The target is the DnaB-like helicase N-terminal domain-containing protein from Aliarcobacter butzleri.

Target sequence: MQSPIINMEKTILSSILFDEKQFNLVSNILEASDFLSITHKNIYICMKELFEENKPISEDFIHKKLNDKNIDGQLFDVISTLPITNILVYVKEIKKESIEREIKLLGNKLNNKFDIETIDKILLLRDKLLSLSFCKNRSELDTNVGVRPDAKTEFNRTVKRS

Starting minibinder: MEELKKEFLEIFRELRRRIGNPPIRYLMYYLQQYAEDEERLFRKLAEVLGPEVVERYREEIRKLRELYLKIRAQ

The two are predicted to dock like this:
């Protein structure tokens, strides 16, 4: 039985294996700790290491790098999961769930002992959540326009400010 | 079960080395869709990869199909 999050993790990994350019898309956002599955976490760590070594991100290089007796079954499960062309939506969802888990753990920590450092960490995580929950603005530009709006203008985006 | 998956991956890896990443992606896609209909699978693969590629690797593709079905059936 698989949770929706586990399926999203497999989809992300499969999509990278079948189009490694997608790793570049998410490597600044997605951290190994964002993965709920230890198996998927270890595969992603391996992908990061291969990328840093300028080696192909492929199942055979991952197989060589991971010394896990169950790696064949794990890699089969990933490559048999249907890839998608833009994994960013799934990555944001995985990241959101990871941040929420971390906030809950820090909240439990506050129950045991009040600590300003813990509150500062929660506030940082809240800011990250807000930046991921971006749908309410819908001001993100399609990459075809080539320019992100900023505070000064956007075109259609200079819509009326009255 | 692990042995079947290992054998699948060995053939998958070898075939990917020979035909490349876009072709192997199409193979996995159509295998998932048409594994139980071998005639349709090969027809779709011939449309996408070209009949010459499919004929050259017919045995490997057939073996991947057999392994996939065994793994899925458990």
């Amino acid at each position: 039985m698989q949770s929706p999050i586990i399926n999203m993790e497999k989809t992300i990994l499969s999509s990278i294996l079948f189009d490694e350019k997608q790793f570049n898309l998410v490597s600044n956002i997605l951290e190994a700790s964002d993965f709920l599955s230890i198996t998927h976490k270890n595969i992603y760590i391996c992908m990061k290491e291969l990328f840093e070594e300028n080696k192909p991100i492929s199942e055979d290089f991952i197989h060589k790098k991971l010394n896990d007796k169950n790696i064949d079954g794990q890699l089969f499960d990933v490559i048999s999961t249907l890839p998608i062309t833009n994994i960013l939506v799934y990555v944001k969802e995985i990241k959101k769930e990871s941040i929420e888990r971390e906030i809950k753990l820090l909240g439990n920590k506050l129950n045991n002992k009040f600590d300003i450092e813990t509150i500062d960490k929660i506030l940082l995580l809240r800011d990250k959540l807000l930046s991921l929950s971006f749908c309410k603005n819908r001001s993100e530009l399609d990459t075809n326009v080539g320019v992100r709006p900023d505070a000064k203008t956007e075109f259609n985006r200079t819509v009326k400010r009255s | 079960m692990e042995e079947l998956k290992k054998e699948f991956l060995e053939i998958f890896r070898e075939l990917r080395r020979r035909i490349g990443n876009p072709p192997i992606r199409y193979l996995m896609y159509y295998l998932q869709q048409y594994a139980e209909d071998e005639e349709r699978l090969f027809r779709k693969l011939a449309e996408v990869l070209g009949p010459e590629v499919v004929e050259r690797y017919r045995e490997e593709i057939r073996k991947l199909r057999e392994l996939y079905l065994k793994i899925r059936a458990q």

All structures and outcomes here are computational predictions, not measured results.

## Mutant 1: K5R

Binder K5, in helix 1, lies against target G73 and F76 and forms a salt bridge with D77. With arginine there, the modelled interface deteriorates. R5 keeps the bridge and F76 but leaves G73, and the binder shifts. Charge alone is apparently not enough, and lysine's slimmer tip may fit better. The starting design remains the running best.

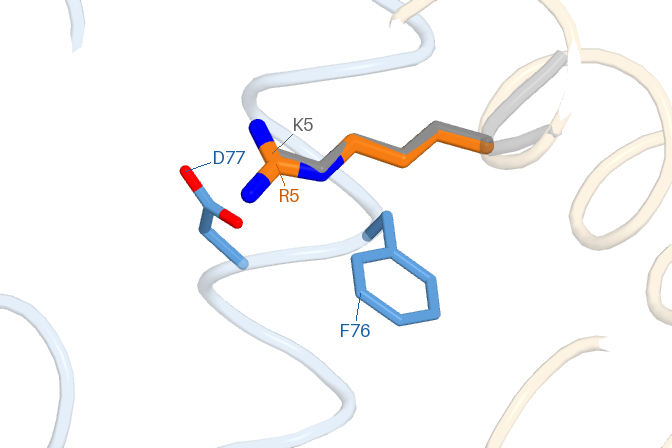
K5R beside target F76 and D77, with the old binder overlaid on the new pose, the old side chain gray, the new one orange and target residues blue. The close-ups each come from a single predicted structure, whose polar contacts are dashed; a bond that most other predictions lack is treated as absent in the text.

## Mutant 2: R13Q+R25K

Binder R13 (helix 1) touches target D60 and pairs with E59, while R25 (helix 2) rests on target F18. The calculation finds little difference, so neither replacement is kept. Q13 retains only D60, and K25 adds a hydrogen bond to the F18 backbone. Loss and gain may cancel, or both may be minor.

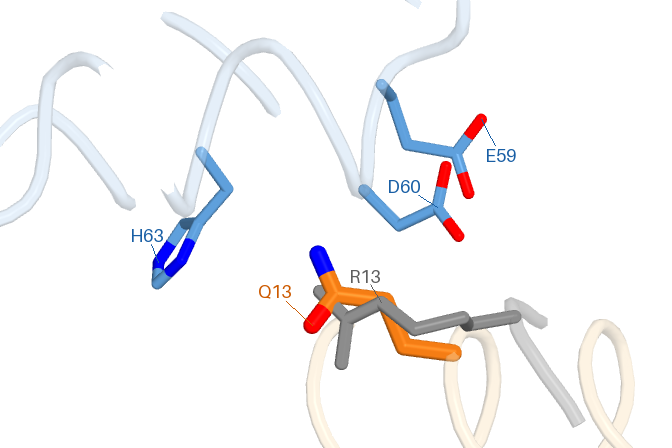
R13Q near target E59, D60 and H63.

## Mutant 3: P22E

Binder P22, early in helix 2, has no stable contact with the target. With glutamate there, the modelled interface improves greatly, making this the running best. E22 has no stable partner either, but the binder repositions: its R13 hydrogen-bonds to target H63 and its Y26 reaches F18. The effect looks indirect, perhaps through altered backbone geometry or charge.

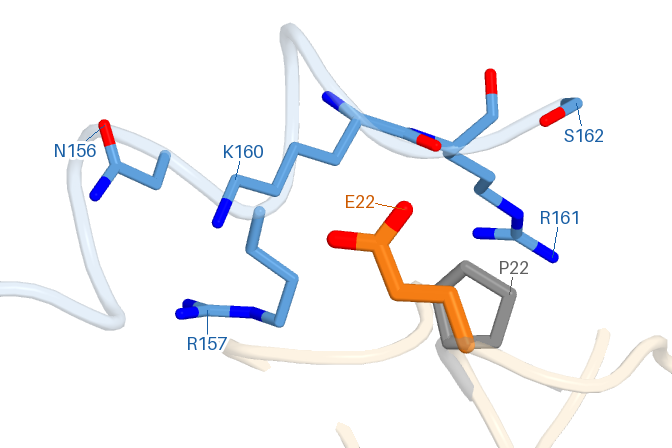
P22E with target N156, R157, K160, R161 and S162, the old binder overlaid on the new pose.

## Mutant 4: K5S+R13L

Binder K5 spans target G73, F76 and D77, and R13 now engages target E59, D60, H63 and D72. This mutant is strongly disfavored by the calculation. S5 touches only D72, while L13 sits against E59 and D60 with no means of pairing with them. Losing salt bridges to an acidic surface is a plausible cause, though the two effects cannot be separated.

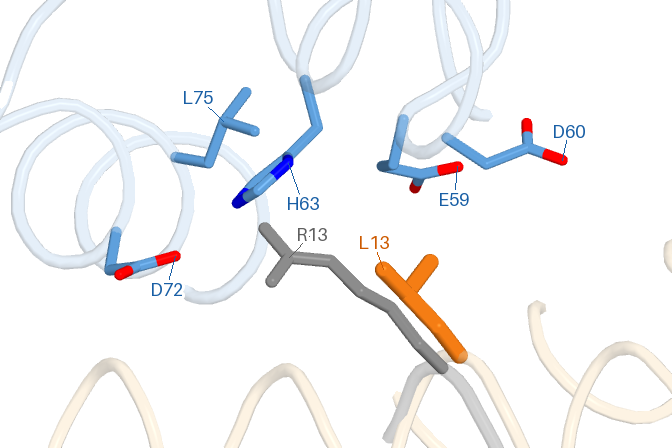
R13L among target E59, D60, H63, D72 and L75.

## Mutant 5: K5A+F8I

Binder K5 and F8, a helical turn apart, both lean on target F76. The mutant with both replacements is predicted to bind far worse. I8 still reaches F76, but A5 contacts only D72, and binder Y26 and Y29 come off target F18. A short residue at position 5 again accompanies a large drop, although the missing ring at 8 could contribute.

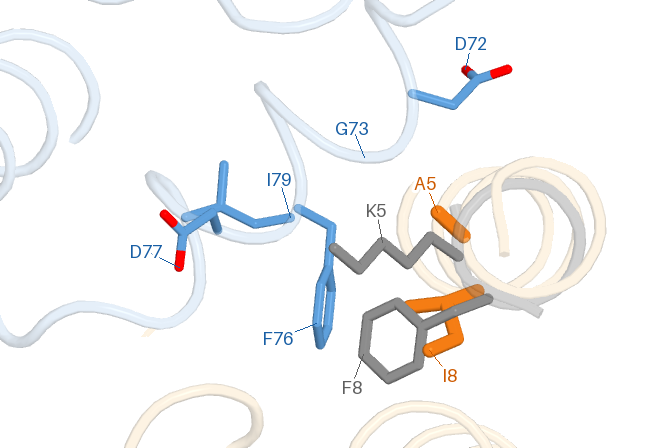
K5A and F8I with target D72, G73, F76, D77 and I79.

## Mutant 6: E47I+I71N

Binder E47 (helix 3) has no lasting target contact, and I71 (helix 4) sits against target F76. The modelled interface deteriorates sharply. I47 remains out of contact, and N71 still meets F76 in a shifted pose. A polar amide is probably a poor partner for that ring, but I47 might also disturb the binder itself.

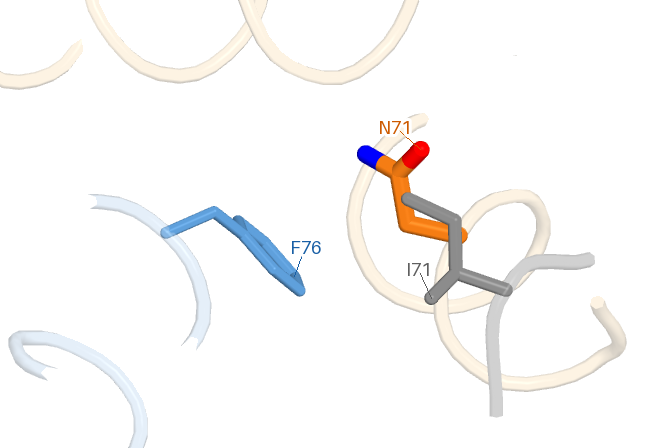
I71N next to target F76.

## Mutant 7: G50D+Y68T

Binder G50 lies in a loop without a target partner, while Y68 (helix 4) helps cover target F76. The calculation heavily disfavors the combination. Neither new residue holds a contact, and binder R13 loses its hydrogen bond to target H63. Threonine seems too short to reach F76, and replacing a flexible glycine may also strain the loop.

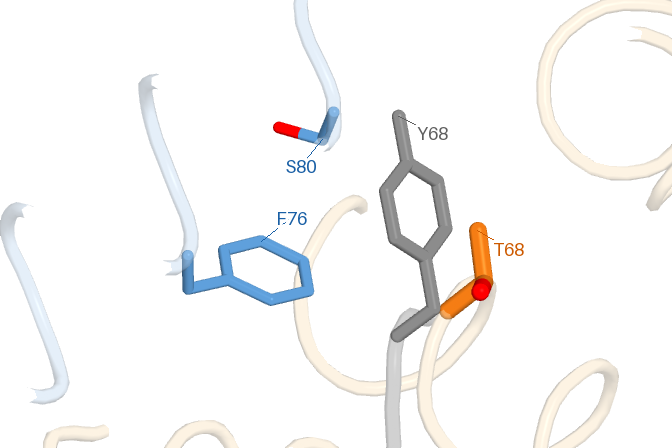
Y68T with target F76 and S80.

## Mutant 8: Y29F

Binder Y29, in helix 2, nestles against target F18, L82 and P83. The modelled interface is essentially unchanged, and the running best keeps tyrosine. F29 touches the same residues, suggesting that the hydroxyl adds little on this nonpolar patch.

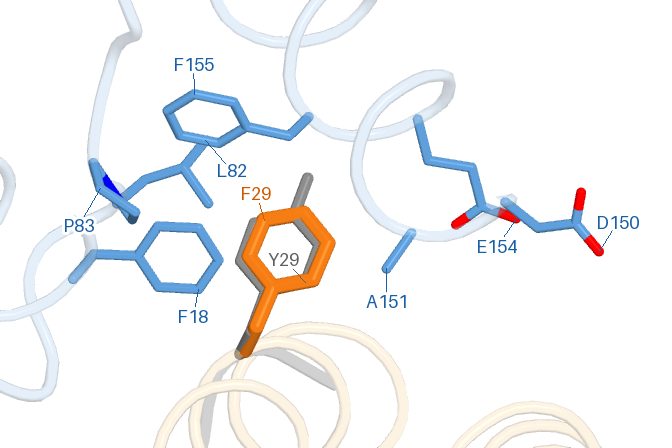
Y29F with target F18, L82, P83, D150, A151, E154 and F155.

## Mutant 9: E22A+L49H

Neither binder E22 nor L49 (helix 3) touches the target consistently. This mutant is predicted to bind much worse. The new residues make no stable contacts either, and only the contact between binder Q33 and target L82 disappears, which hardly explains the drop. Glutamate itself may matter at 22, or histidine may upset the binder's internal packing.

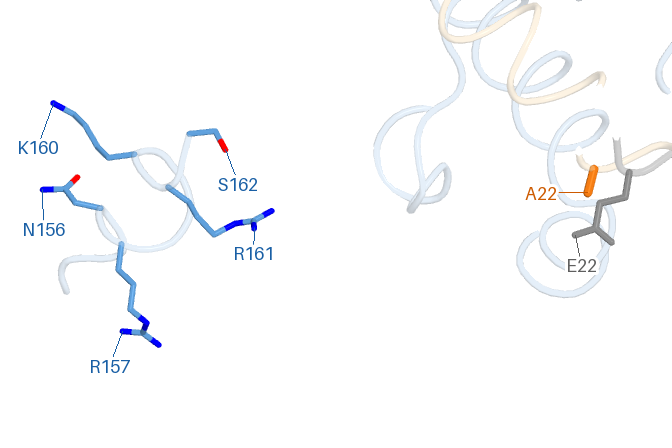
E22A with target N156, R157, K160, R161 and S162.

## Mutant 10: L9M

Binder L9, in helix 1, contacts target E59, D72 and F76. The calculation is about indifferent to methionine, so it is not adopted here. M9 trades E59 for the more suitable nonpolar I79, but binder R13 loses its bonds to target E59 and H63, possibly offsetting that gain.

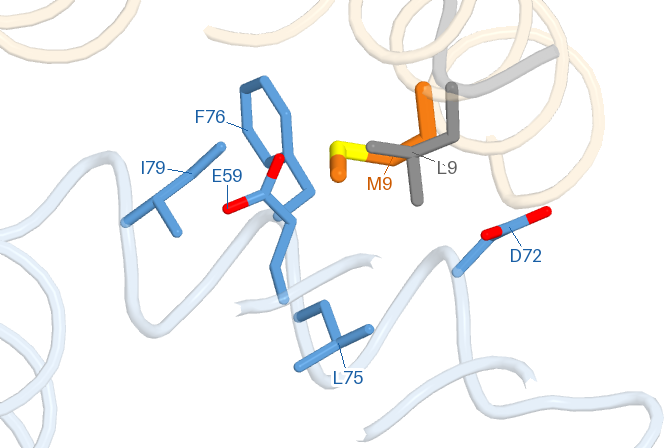
L9M among target E59, D72, L75, F76 and I79.

## Mutant 11: L9M+R25K

Again binder L9 starts against target E59, D72 and F76, with R25 on target F18. The modelled interface improves, and this becomes the running best. M9 reaches I79, and K25 hydrogen-bonds to the F18 backbone while still lying against that residue. Since L9M alone is neutral, K25 appears to tip the balance, though it may need M9 to do so.

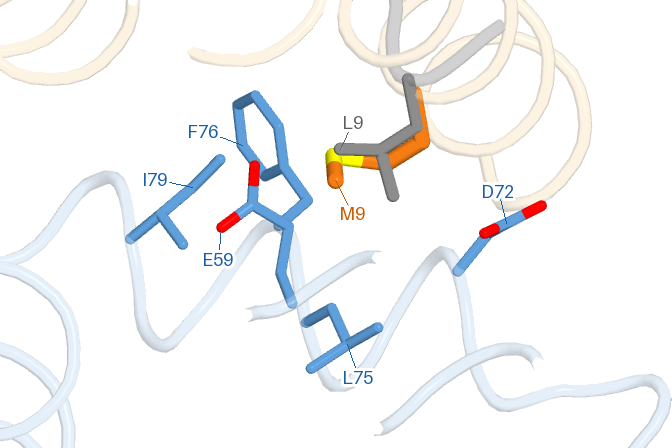
L9M, here combined with R25K, among target E59, D72, L75, F76 and I79.

## Mutant 12: M9F+M28H

Binder M9 touches target D72, F76 and I79, and M28 (helix 2) covers target I79 and S80. The calculation strongly disfavors this mutant. F9 extends to E59 and L75, and H28 hydrogen-bonds to the I79 backbone, but H28 leaves S80 and binder F12 loses I79. The rigid rings may fit less well than flexible methionines, despite the added contacts.

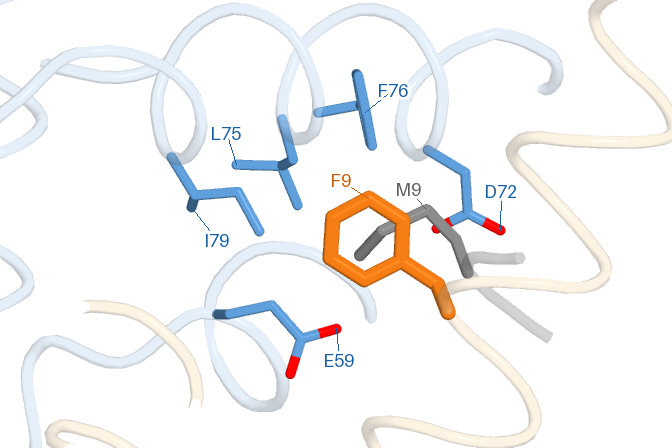
M9F with target E59, D72, L75, F76 and I79.

## Mutant 13: R13A+R16K

Binder R13 touches target D60 and bonds to H63 and D72. A turn further along, R16 pairs with target E59 and rests on D60. Predicted binding stays about level, and the running best stands. A13 has no stable contact, while K16 forms salt bridges with both E59 and D60. R13 thus looks dispensable, at least with lysine at 16, which points toward K5S as the larger problem in mutant 4.

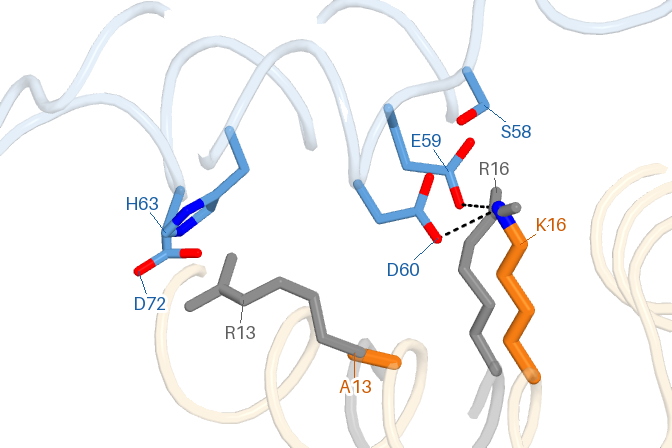
R13A and R16K near target S58, E59, D60, H63 and D72.

## Mutant 14: M9H+Y29V

Binder M9 lies on target D72, F76 and I79, and Y29 on target F18, L82 and P83. A large deterioration of the modelled interface follows. H9 hydrogen-bonds to E59 and D72 but abandons F76 and I79, while V29 retains only P83. The polar bonds probably cannot repay the nonpolar packing lost at both sites.

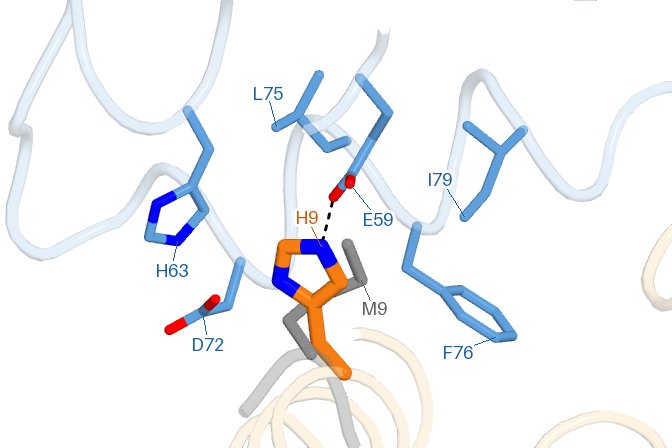
M9H with target E59, H63, D72, L75, F76 and I79.

## Mutant 15: M9F+Y68N

Binder M9 and Y68 both contact target F76, with M9 also on D72 and I79. Predicted binding is far worse. F9 again spreads to E59 and L75, while N68 only grazes F76. Uncovering that ring would fit mutant 7, but crowding by F9 would fit mutant 12, so the cause stays ambiguous.

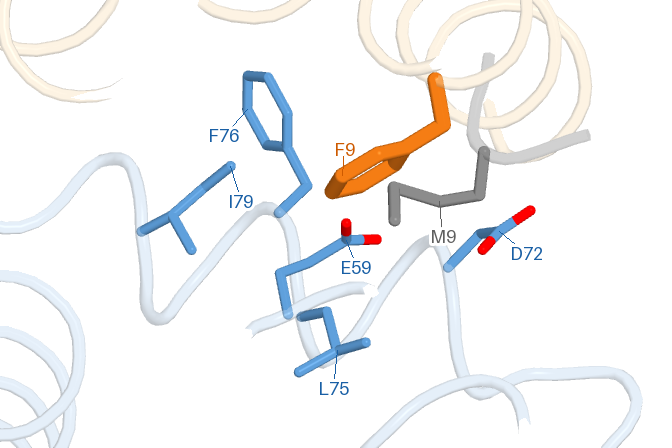
M9F, here combined with Y68N, beside target E59, D72, L75, F76 and I79.

## Mutant 16: Y26M+Y29L

Binder Y26 and Y29 share target F18, and Y29 also covers L82 and P83. The calculation shows no clear preference, so both tyrosines stay. M26 scarcely reaches F18, while L29 holds F18 and P83. Binder Q32 gains hydrogen bonds to the backbone of target I79 and T81, which may compensate. A ring at 29 seems optional.

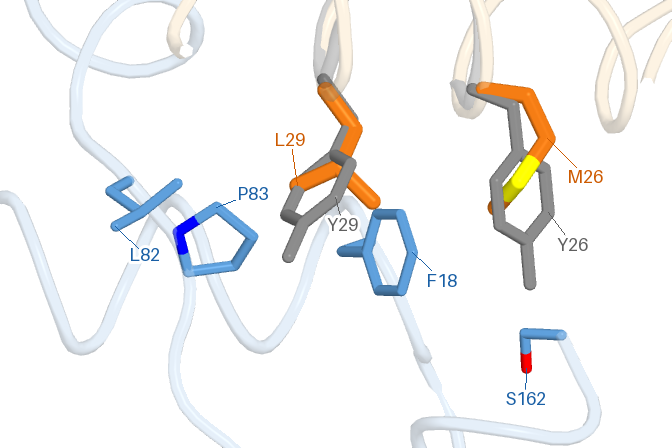
Y26M and Y29L with target F18, L82, P83 and S162.

## Mutant 17: E2K+K5L

Binder E2, at the start of helix 1, just brushes target G73, while K5 contacts G73, F76 and D77. This mutant is disfavored by the calculation. K2 has only a marginal contact with target N70. L5 preserves the packing on G73 and F76 but cannot pair with D77, the likeliest cost, although E2K is not tested separately.

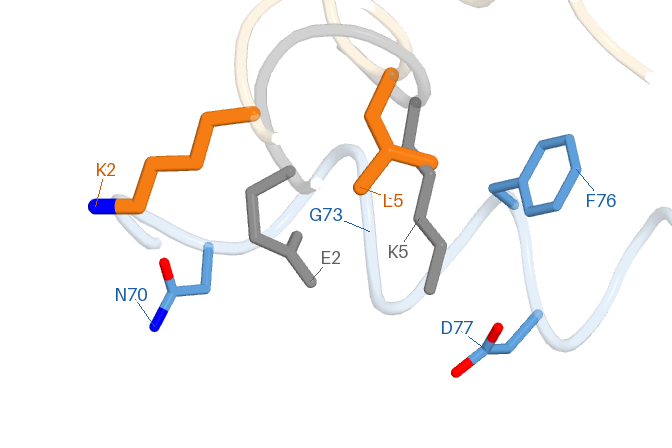
E2K and K5L with target N70, G73, F76 and D77.

## What the target wants

The best design overall is mutant 11, carrying L9M+P22E+R25K. It has a confidently modelled interface and is predicted to bind far better than the start.

Final sequence: MEELKKEFMEIFRELRRRIGNEPIKYLMYYLQQYAEDEERLFRKLAEVLGPEVVERYREEIRKLRELYLKIRAQ

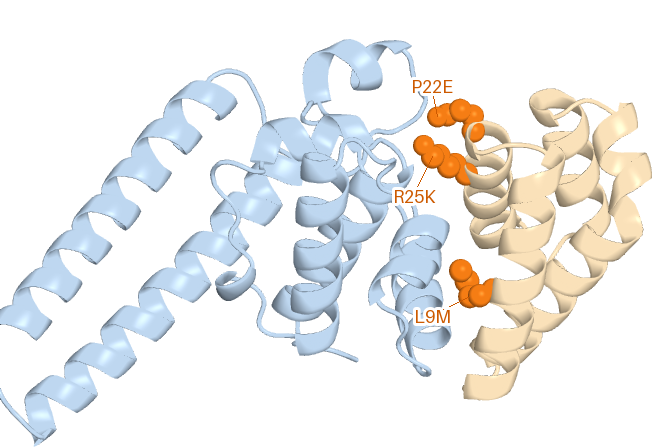
The final complex, with the target pale blue, the binder pale orange and the side chains that differ from the start as orange spheres.

The predictions favor nonpolar cover for target F76 and I79, supplied by binder F8, M9, F12, M28, Y68 and I71. Methionine or leucine suits position 9. On the target's F18, L82 and P83 patch, binder position 29 accepts tyrosine, phenylalanine or, alongside M26, leucine. Lysine at 25, together with M9, is favored and bonds to the F18 backbone.

In the models, the target's acidic residues call for well-placed positive charges. Binder position 5 does best with lysine, which combines packing on target G73 and F76 with a salt bridge to D77. Arginine or lysine at 16 serves target E59 and D60, while 13 is more forgiving. Glutamate at 22 gives the largest predicted gain without any stable contact.

The calculations argue against replacing binder K5, putting rings at 9 or 28, or using small or polar residues at 68 and 71. They also disfavor the mutant with valine at 29. Most of these warnings come from paired replacements, so they are less certain for any single position.